The target is a transcriptional antiterminator from the Pseudomonas aeruginosa group.

Target sequence: MDGYRPIACDLHDYLEIACLYRYRLRLELDGDLCFEAEARTTLIQADQPGGDKAEYLEVEVDGATRLLRLDRLQSITALTEGALFRHVRLR

Starting nanobody, numbered sequentially: DVQLQESGGGLVQAGGSLRLSCAASGSTSNIISMGWWRQAPGKEREFVARILVTGRTKLADSVKGRFTISIDSAENTLALQMNRLKPEDTAVYYCFANKQVKYWGQGTQVTVSS

The predicted pose of the binder on its target:
């Protein structure tokens, strides 16, 4: 536990479902940042060379890929028609 | 809205097998995953296994190759088949379901004697 605090283990299931079906999400992050993106995958990588590993959500915004740290996501909301969940708080 | 009832716990000798069941009732549409956690006395609860609505599974490393998680669609129940049990598998096993929020069962005791 080296500066990164994982989200609760069971909340990963919502992210996995969103990525599997490529949901369009409304994302709320720290600092009042809010935008929409298409979920792609989750991954783990170091924040910097030799640093602690962190978990990320890879999304697509306007054709470009972006990585979002999971511990900075406050909530996700599935916007895709027929989605299995709606608003989910991560923190 | 989701009620979970575990069954199948008990006392078993090391090396033996046990099958836990979890029946989900109430408002069960749109459950995205179901699974099991366990808690031994004096320890923090520990993830055991879960199955997504798609059928994809995940198991903790400590139980891979020994435990299998499945859903019995004929009985609409979640199952955990536990083989080659060890004394360190002794714990209260809790069923959970994810549907917007997390729902928990009340737990079933598994005791593995040496």
């Amino acid at each position: 536990m080296d500066g990164y605090r994982p989200i609760a283990c069971d909340l990963h299931d919502y992210l996995e479902i969103a990525c599997l079906y490529r949901y369009r999400l409304r994302l709320e992050l720290d600092g009042d940042l809010c935008f929409e993106a298409e979920a792609r995958t989750t991954l783990i990588q170091a924040d910097q060379p030799g640093g602690d590993k962190a978990e990320y959500l890879e999304v697509e915004v306007d054709g470009a890929t972006r990585l979002l740290r999971l511990d900075r996501l406050q909530s996700i909301t599935a916007l895709t028609e027929g989605a299995l969940f709606r608003h989910v708080r991560l923190r | 809205d989701v009620q979970l009832q575990e069954s199948g716990g008990g006392l078993v000798q090391a090396g033996g097998s046990l099958r836990l069941s979890c029946a989900a009732s109430g408002s069960t549409s749109n459950i995205i995953s179901m699974g099991w956690w366990r808690q031994a006395p004096g320890k923090e609860r520990e993830f055991v296994a879960r199955i997504l609505v798609t059928g994809r599974t995940k198991l903790a490393d400590s139980v891979k190759g020994r435990f299998t998680i499945s859903i019995d669609s004929a009985e609409n129940t979640l199952a955990l088949q536990m083989n080659r049990l060890k004394p360190e598998d002794t714990a209260v096993y809790y069923c959970f379901a994810n549907k917007q929020v997390k729902y928990w069962g009340q737990g079933t005791q598994v005791t593995v004697s040496s």

All structures and binding effects described here are computed, not measured.

## Round 1: positions 56 and 100

With serine in place of the nanobody's Arg56 and isoleucine in place of Gln100, predicted affinity falls sharply. Arg56, in CDR2, forms a salt bridge with target Glu16, while Gln100, in CDR3, hydrogen-bonds to the target backbone at Arg86 and His87. Neither new side chain can do the same, which may explain why no reliable complex emerges.

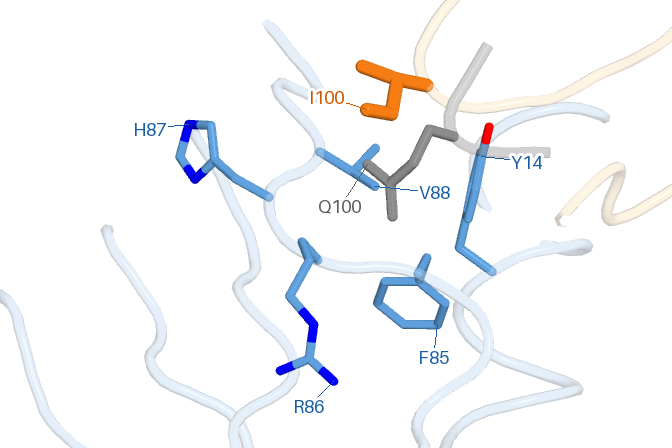
Isoleucine in place of Gln100 near target Tyr14, Arg86 and His87, with the old side chain gray, the new one orange and target residues blue. In every panel, a dashed line is a polar contact in that particular model; some don't hold up in repeat predictions, and the text doesn't count them.

## Round 2: positions 50 and 54

Isoleucine in place of Arg50 and asparagine in place of Thr54, both in CDR2, are expected to reduce affinity greatly. The model finds no convincing pose. The substitutions remove Arg50's salt bridges to target Asp13 and Glu16 and alter a residue resting against target Tyr21. A hydrocarbon side chain probably suits those acids poorly.

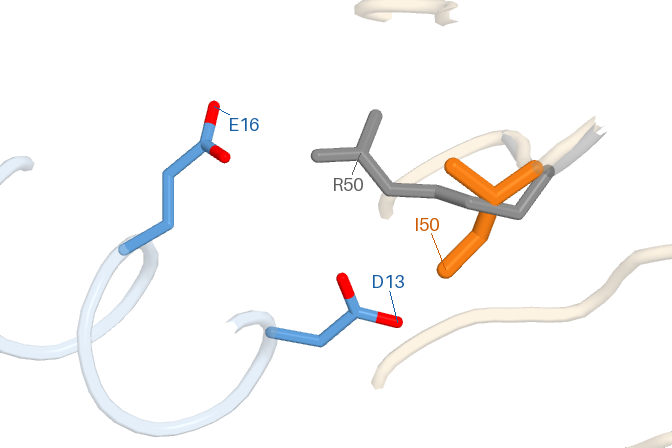
Isoleucine in place of Arg50, overlaid on the earlier pose beside target Asp13 and Glu16.

## Round 3: positions 32 and 52

Leucine in place of Ile32, in CDR1, and proline in place of Leu52 give lower predicted affinity. Leu32 keeps target Tyr14, Ile17 and Leu84 but leaves Asp13, while Pro52 keeps Asp13 but leaves Glu16 and Ile17. The nanobody shifts, and Arg50 loses its bridge to Glu16. Either substitution could be responsible.

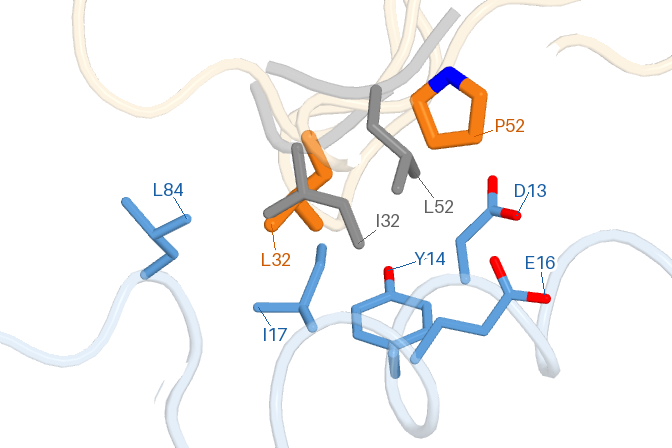
Leucine in place of Ile32 and proline in place of Leu52, near target Asp13, Tyr14 and Ile17.

## Round 4: positions 98 and 102

With tyrosine in place of Asn98 and valine in place of Lys102, the nanobody is far less likely to bind, by the model. No dependable pose remains. Asn98 hydrogen-bonds to target Asp13 and the Asp10 backbone, where a ring may not fit, and valine cannot reproduce Lys102's salt bridge to Asp10.

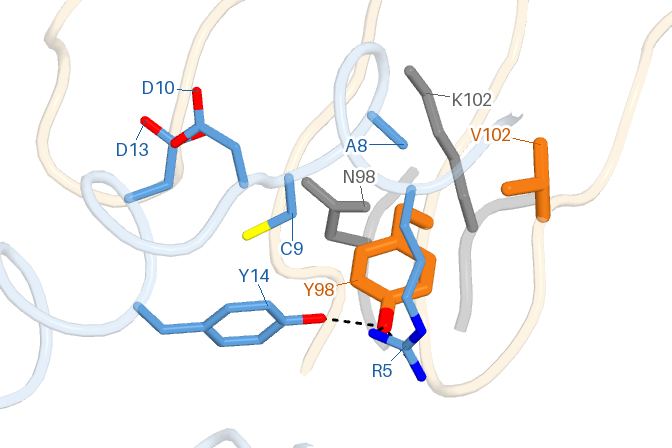
Tyrosine in place of Asn98 and valine in place of Lys102, near target Asp10, Asp13 and Tyr14.

## Round 5: position 102

Arginine in place of Lys102 is predicted to strengthen binding, and this design becomes the running best. The packing and salt bridge with target Asp10 persist, and framework Phe47 now meets target Cys9. Arginine's flat guanidinium group may pair better with the carboxylate than lysine's amine does.

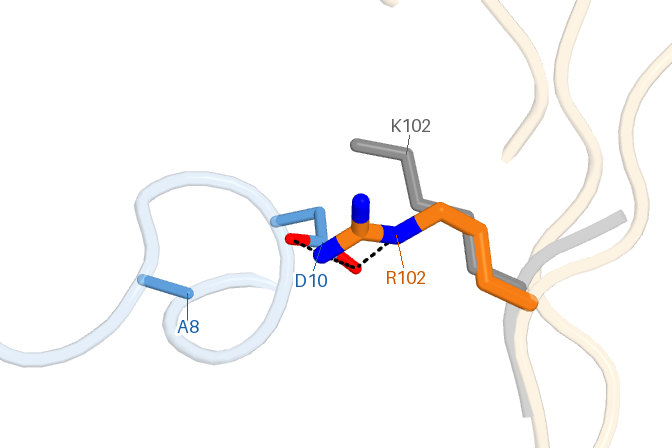
Arginine in place of Lys102, beside target Ala8 and Asp10.

## Round 6: positions 56 and 101

Predicted affinity drops steeply with glutamate in place of Arg56 and isoleucine in place of Val101. Arg56 bridges to target Glu16 and lies against Leu20, but glutamate hardly reaches either. Position 101 only grazes target Tyr14 in both designs, so the charge reversal near Glu16 is the likelier cause.

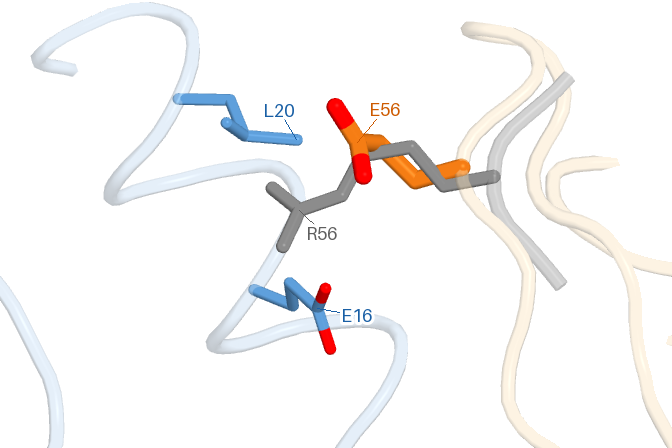
Glutamate in place of Arg56, near target Glu16 and Leu20.

## Round 7: positions 32 and 100

Valine in place of Ile32 and asparagine in place of Gln100 are expected to enhance affinity greatly, and both enter the running best. Val32 trades target Ile17 and Leu84 for Phe85. Asn100 gives up the hydrogen bond to target His87, keeps those to Tyr14 and Arg86, and also meets Phe85.

The shorter side chains may let CDR3 settle more snugly: Phe96 now touches target Asp10, Asn98 switches a hydrogen bond from Asp13 to Asp10, and the Lys99 backbone bonds to Tyr14.

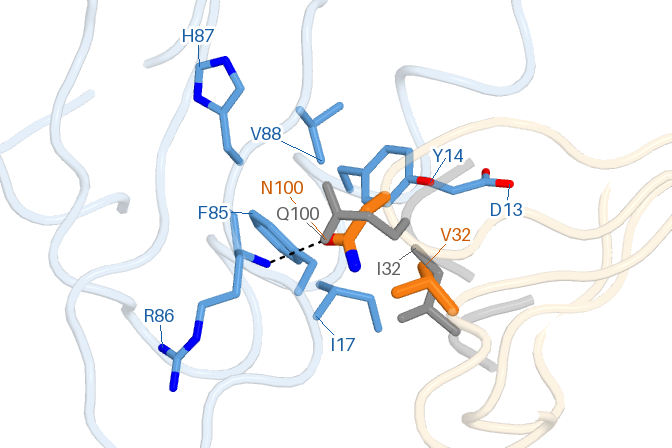
Valine in place of Ile32 and asparagine in place of Gln100, near target Tyr14, Phe85 and Arg86.

## Round 8: position 50

Lysine in place of Arg50 is predicted to weaken binding. It keeps the salt bridge to target Asp13 and gains a hydrogen bond to the Cys9 backbone, but misses Glu16. Charge alone seems insufficient here, perhaps because arginine's broader tip can engage more partners at once.

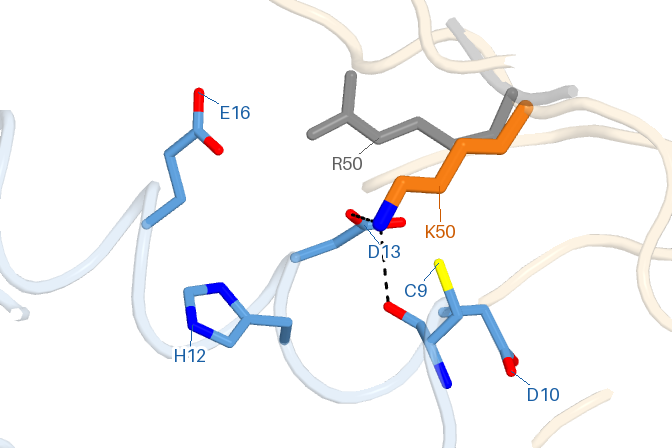
Lysine in place of Arg50, near target Cys9, Asp13 and Glu16.

## Round 9: positions 32 and 98

With isoleucine in place of Val32 and arginine in place of Asn98, predicted affinity is much lower. The model cannot place the nanobody reliably. Isoleucine was accommodated earlier, so suspicion falls on Arg98, which may be too long for the space where asparagine bonds to target Asp10 and lies against Tyr14.

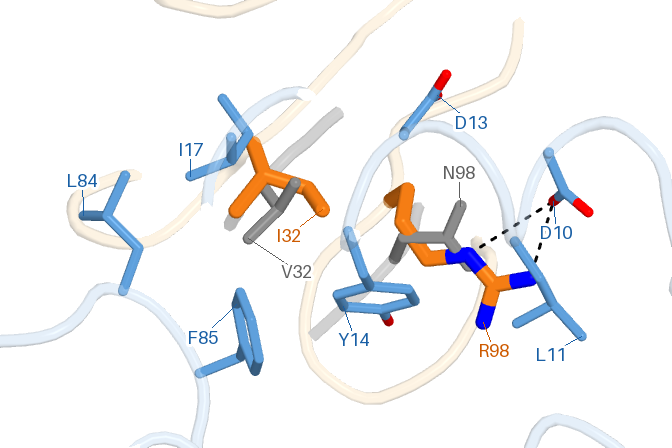
Isoleucine in place of Val32 and arginine in place of Asn98, near target Asp10, Tyr14 and Phe85.

## Round 10: positions 52 and 101

Predicted affinity rises with valine in place of Leu52 and glutamate in place of Val101, and both are carried forward. Val52 keeps target Asp13 but not Glu16, while position 101 stays peripheral. Arg50 turns from Glu16 toward target Cys9 and Asp10, and nanobody Lys58 gains a salt bridge to Asp13. The smaller valine may permit this rearrangement, though its contribution is not isolated.

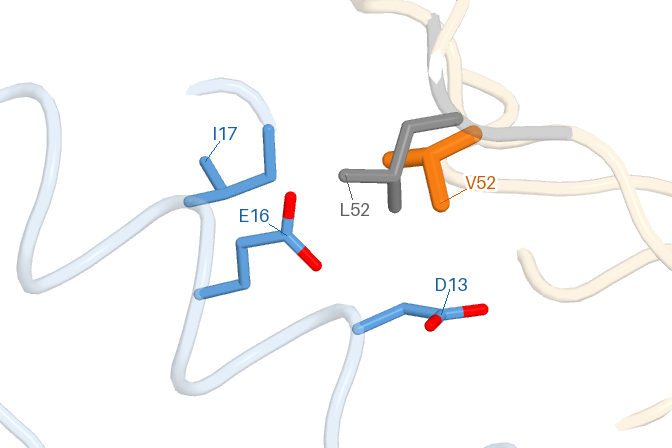
Valine in place of Leu52, near target Asp13, Glu16 and Ile17.

## Round 11: positions 33 and 56

Aspartate in place of Ser33 and serine in place of Arg56 make the nanobody much less likely to bind, by the model. No credible complex forms. Ser33 hydrogen-bonds to target Asp13, which would probably repel an aspartate, and Ser56 again forfeits the bridge to Glu16.

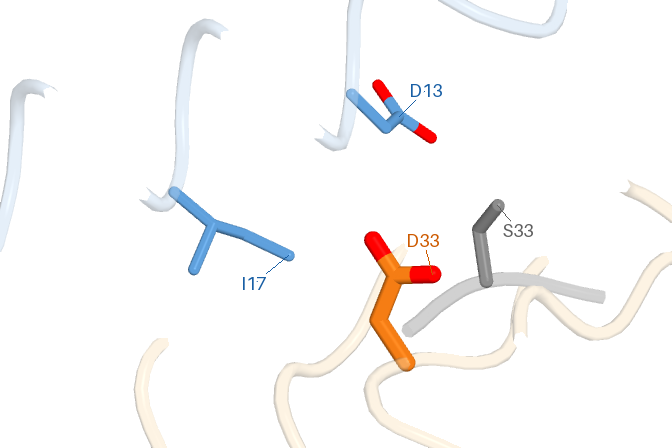
Aspartate in place of Ser33, near target Asp13 and Ile17.

## Round 12: positions 33 and 96

Asparagine in place of Ser33 and serine in place of Phe96 leave predicted affinity about the same, and neither is retained. Asn33 preserves the hydrogen bond to target Asp13 and adds one to the Asp10 backbone. Ser96 loses the ring's contact with Asp10, which framework Trp37 now touches. Gains and losses may cancel.

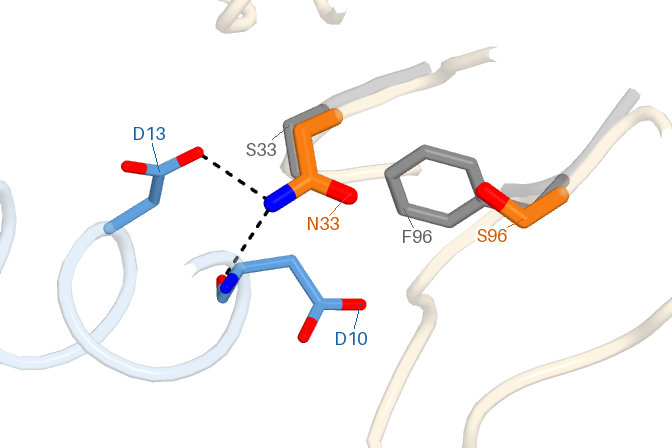
Asparagine in place of Ser33 and serine in place of Phe96, near target Asp10 and Asp13.

## Round 13: positions 58 and 102

Arginine in place of Lys58 and asparagine in place of Arg102 are predicted to weaken binding severely, leaving the pose uncertain. Lys58 bridges target Asp13 and Glu16, and arginine keeps its charge but adds bulk. Neutral Asn102 cannot form the salt bridge to target Asp10, plausibly the greater loss.

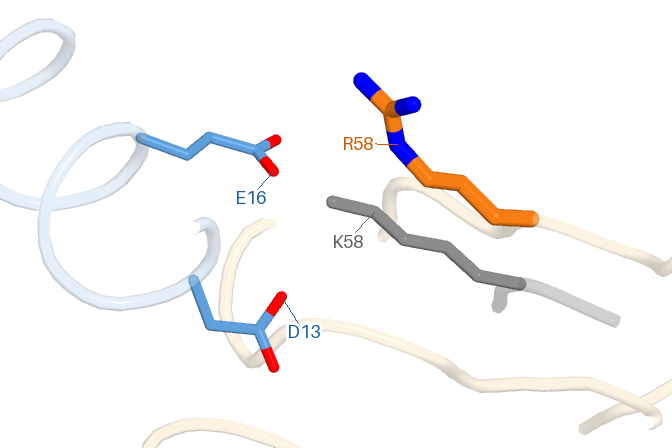
Arginine in place of Lys58, near target Asp13 and Glu16.

## Round 14: positions 99 and 102

With serine in place of Lys99 and proline in place of Arg102, predicted affinity falls a long way. Position 99 bonds to target Tyr14 through its backbone, and serine preserves this. Proline loses the bridge to target Asp10, and Phe47 leaves Cys9, again suggesting that position 102 needs its charge.

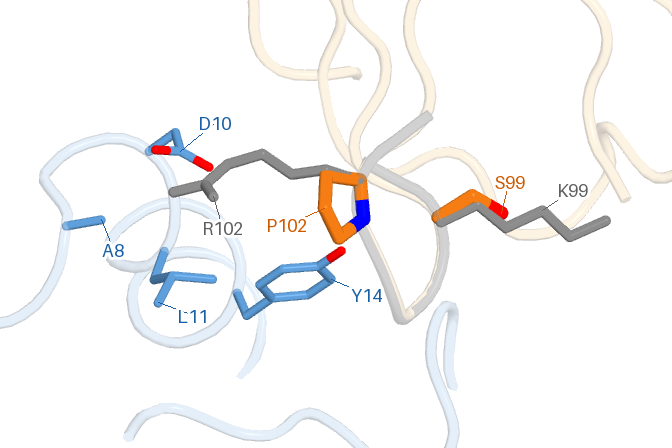
Serine in place of Lys99 and proline in place of Arg102, near target Asp10 and Tyr14.

## Round 15: positions 50 and 96

Glutamine in place of Arg50 and alanine in place of Phe96 are expected to reduce affinity substantially. The model settles on no trustworthy pose. Glutamine cannot form the salt bridge to target Asp13, and alanine removes the ring beside Asp10. Since round 12 tolerated losing that ring, Gln50 is the stronger suspect.

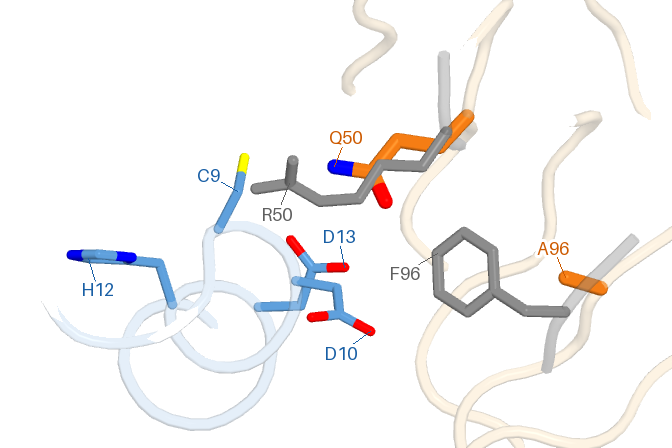
Glutamine in place of Arg50 and alanine in place of Phe96, near target Cys9, Asp10 and Asp13.

## Round 16: position 32

Isoleucine in place of Val32 leaves predicted affinity essentially unchanged, so valine stays. Isoleucine keeps target Asp13, Tyr14 and Phe85 and adds Ile17 and Leu84, without evident benefit. Although the background has changed, this points toward Asn100 for the gain in round 7 and Arg98 for the loss in round 9.

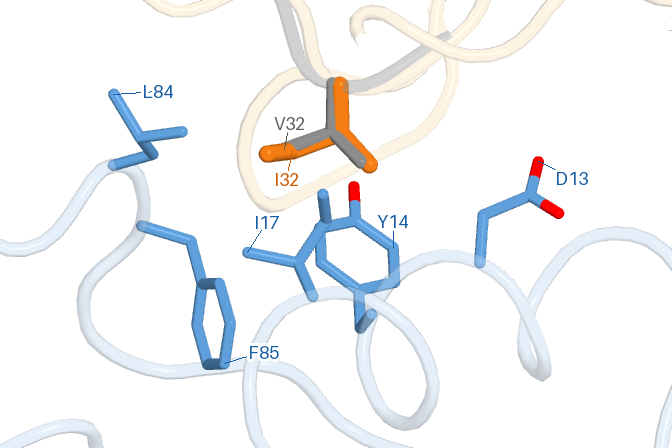
Isoleucine in place of Val32, near target Tyr14, Ile17, Leu84 and Phe85.

## What the target wants

The best design overall comes from round 10. It carries Val32, Val52, Asn100, Glu101 and Arg102, and has a confidently modelled interface and much higher predicted affinity than the start.

Final nanobody: DVQLQESGGGLVQAGGSLRLSCAASGSTSNIVSMGWWRQAPGKEREFVARIVVTGRTKLADSVKGRFTISIDSAENTLALQMNRLKPEDTAVYYCFANKNERYWGQGTQVTVSS

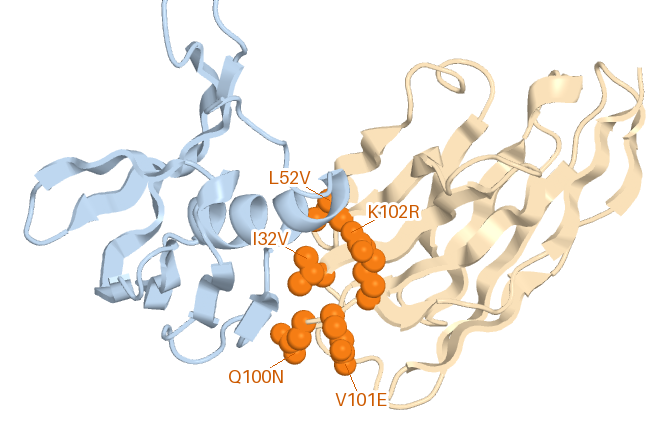
The final complex, with the target pale blue, the nanobody pale orange and side chains that differ from the start as orange spheres.

The predictions favor positive charges facing the target's acidic helix: nanobody Arg102 at Asp10, Arg50 at Asp13, Arg56 at Glu16, and Lys58 at both Asp13 and Glu16. Arginine outperforms lysine at 50 and 102. They also favor compact, neutral hydrogen-bonding residues: serine or perhaps asparagine at 33, and asparagine at 98 and 100, the latter reaching the target's Arg86 backbone. Valine or isoleucine suits position 32, against target Tyr14 and Phe85, and valine suits 52.

They disfavor removing those positive charges, placing acids at 33 or 56, and putting bulky residues at 98, although these warnings rest on paired substitutions.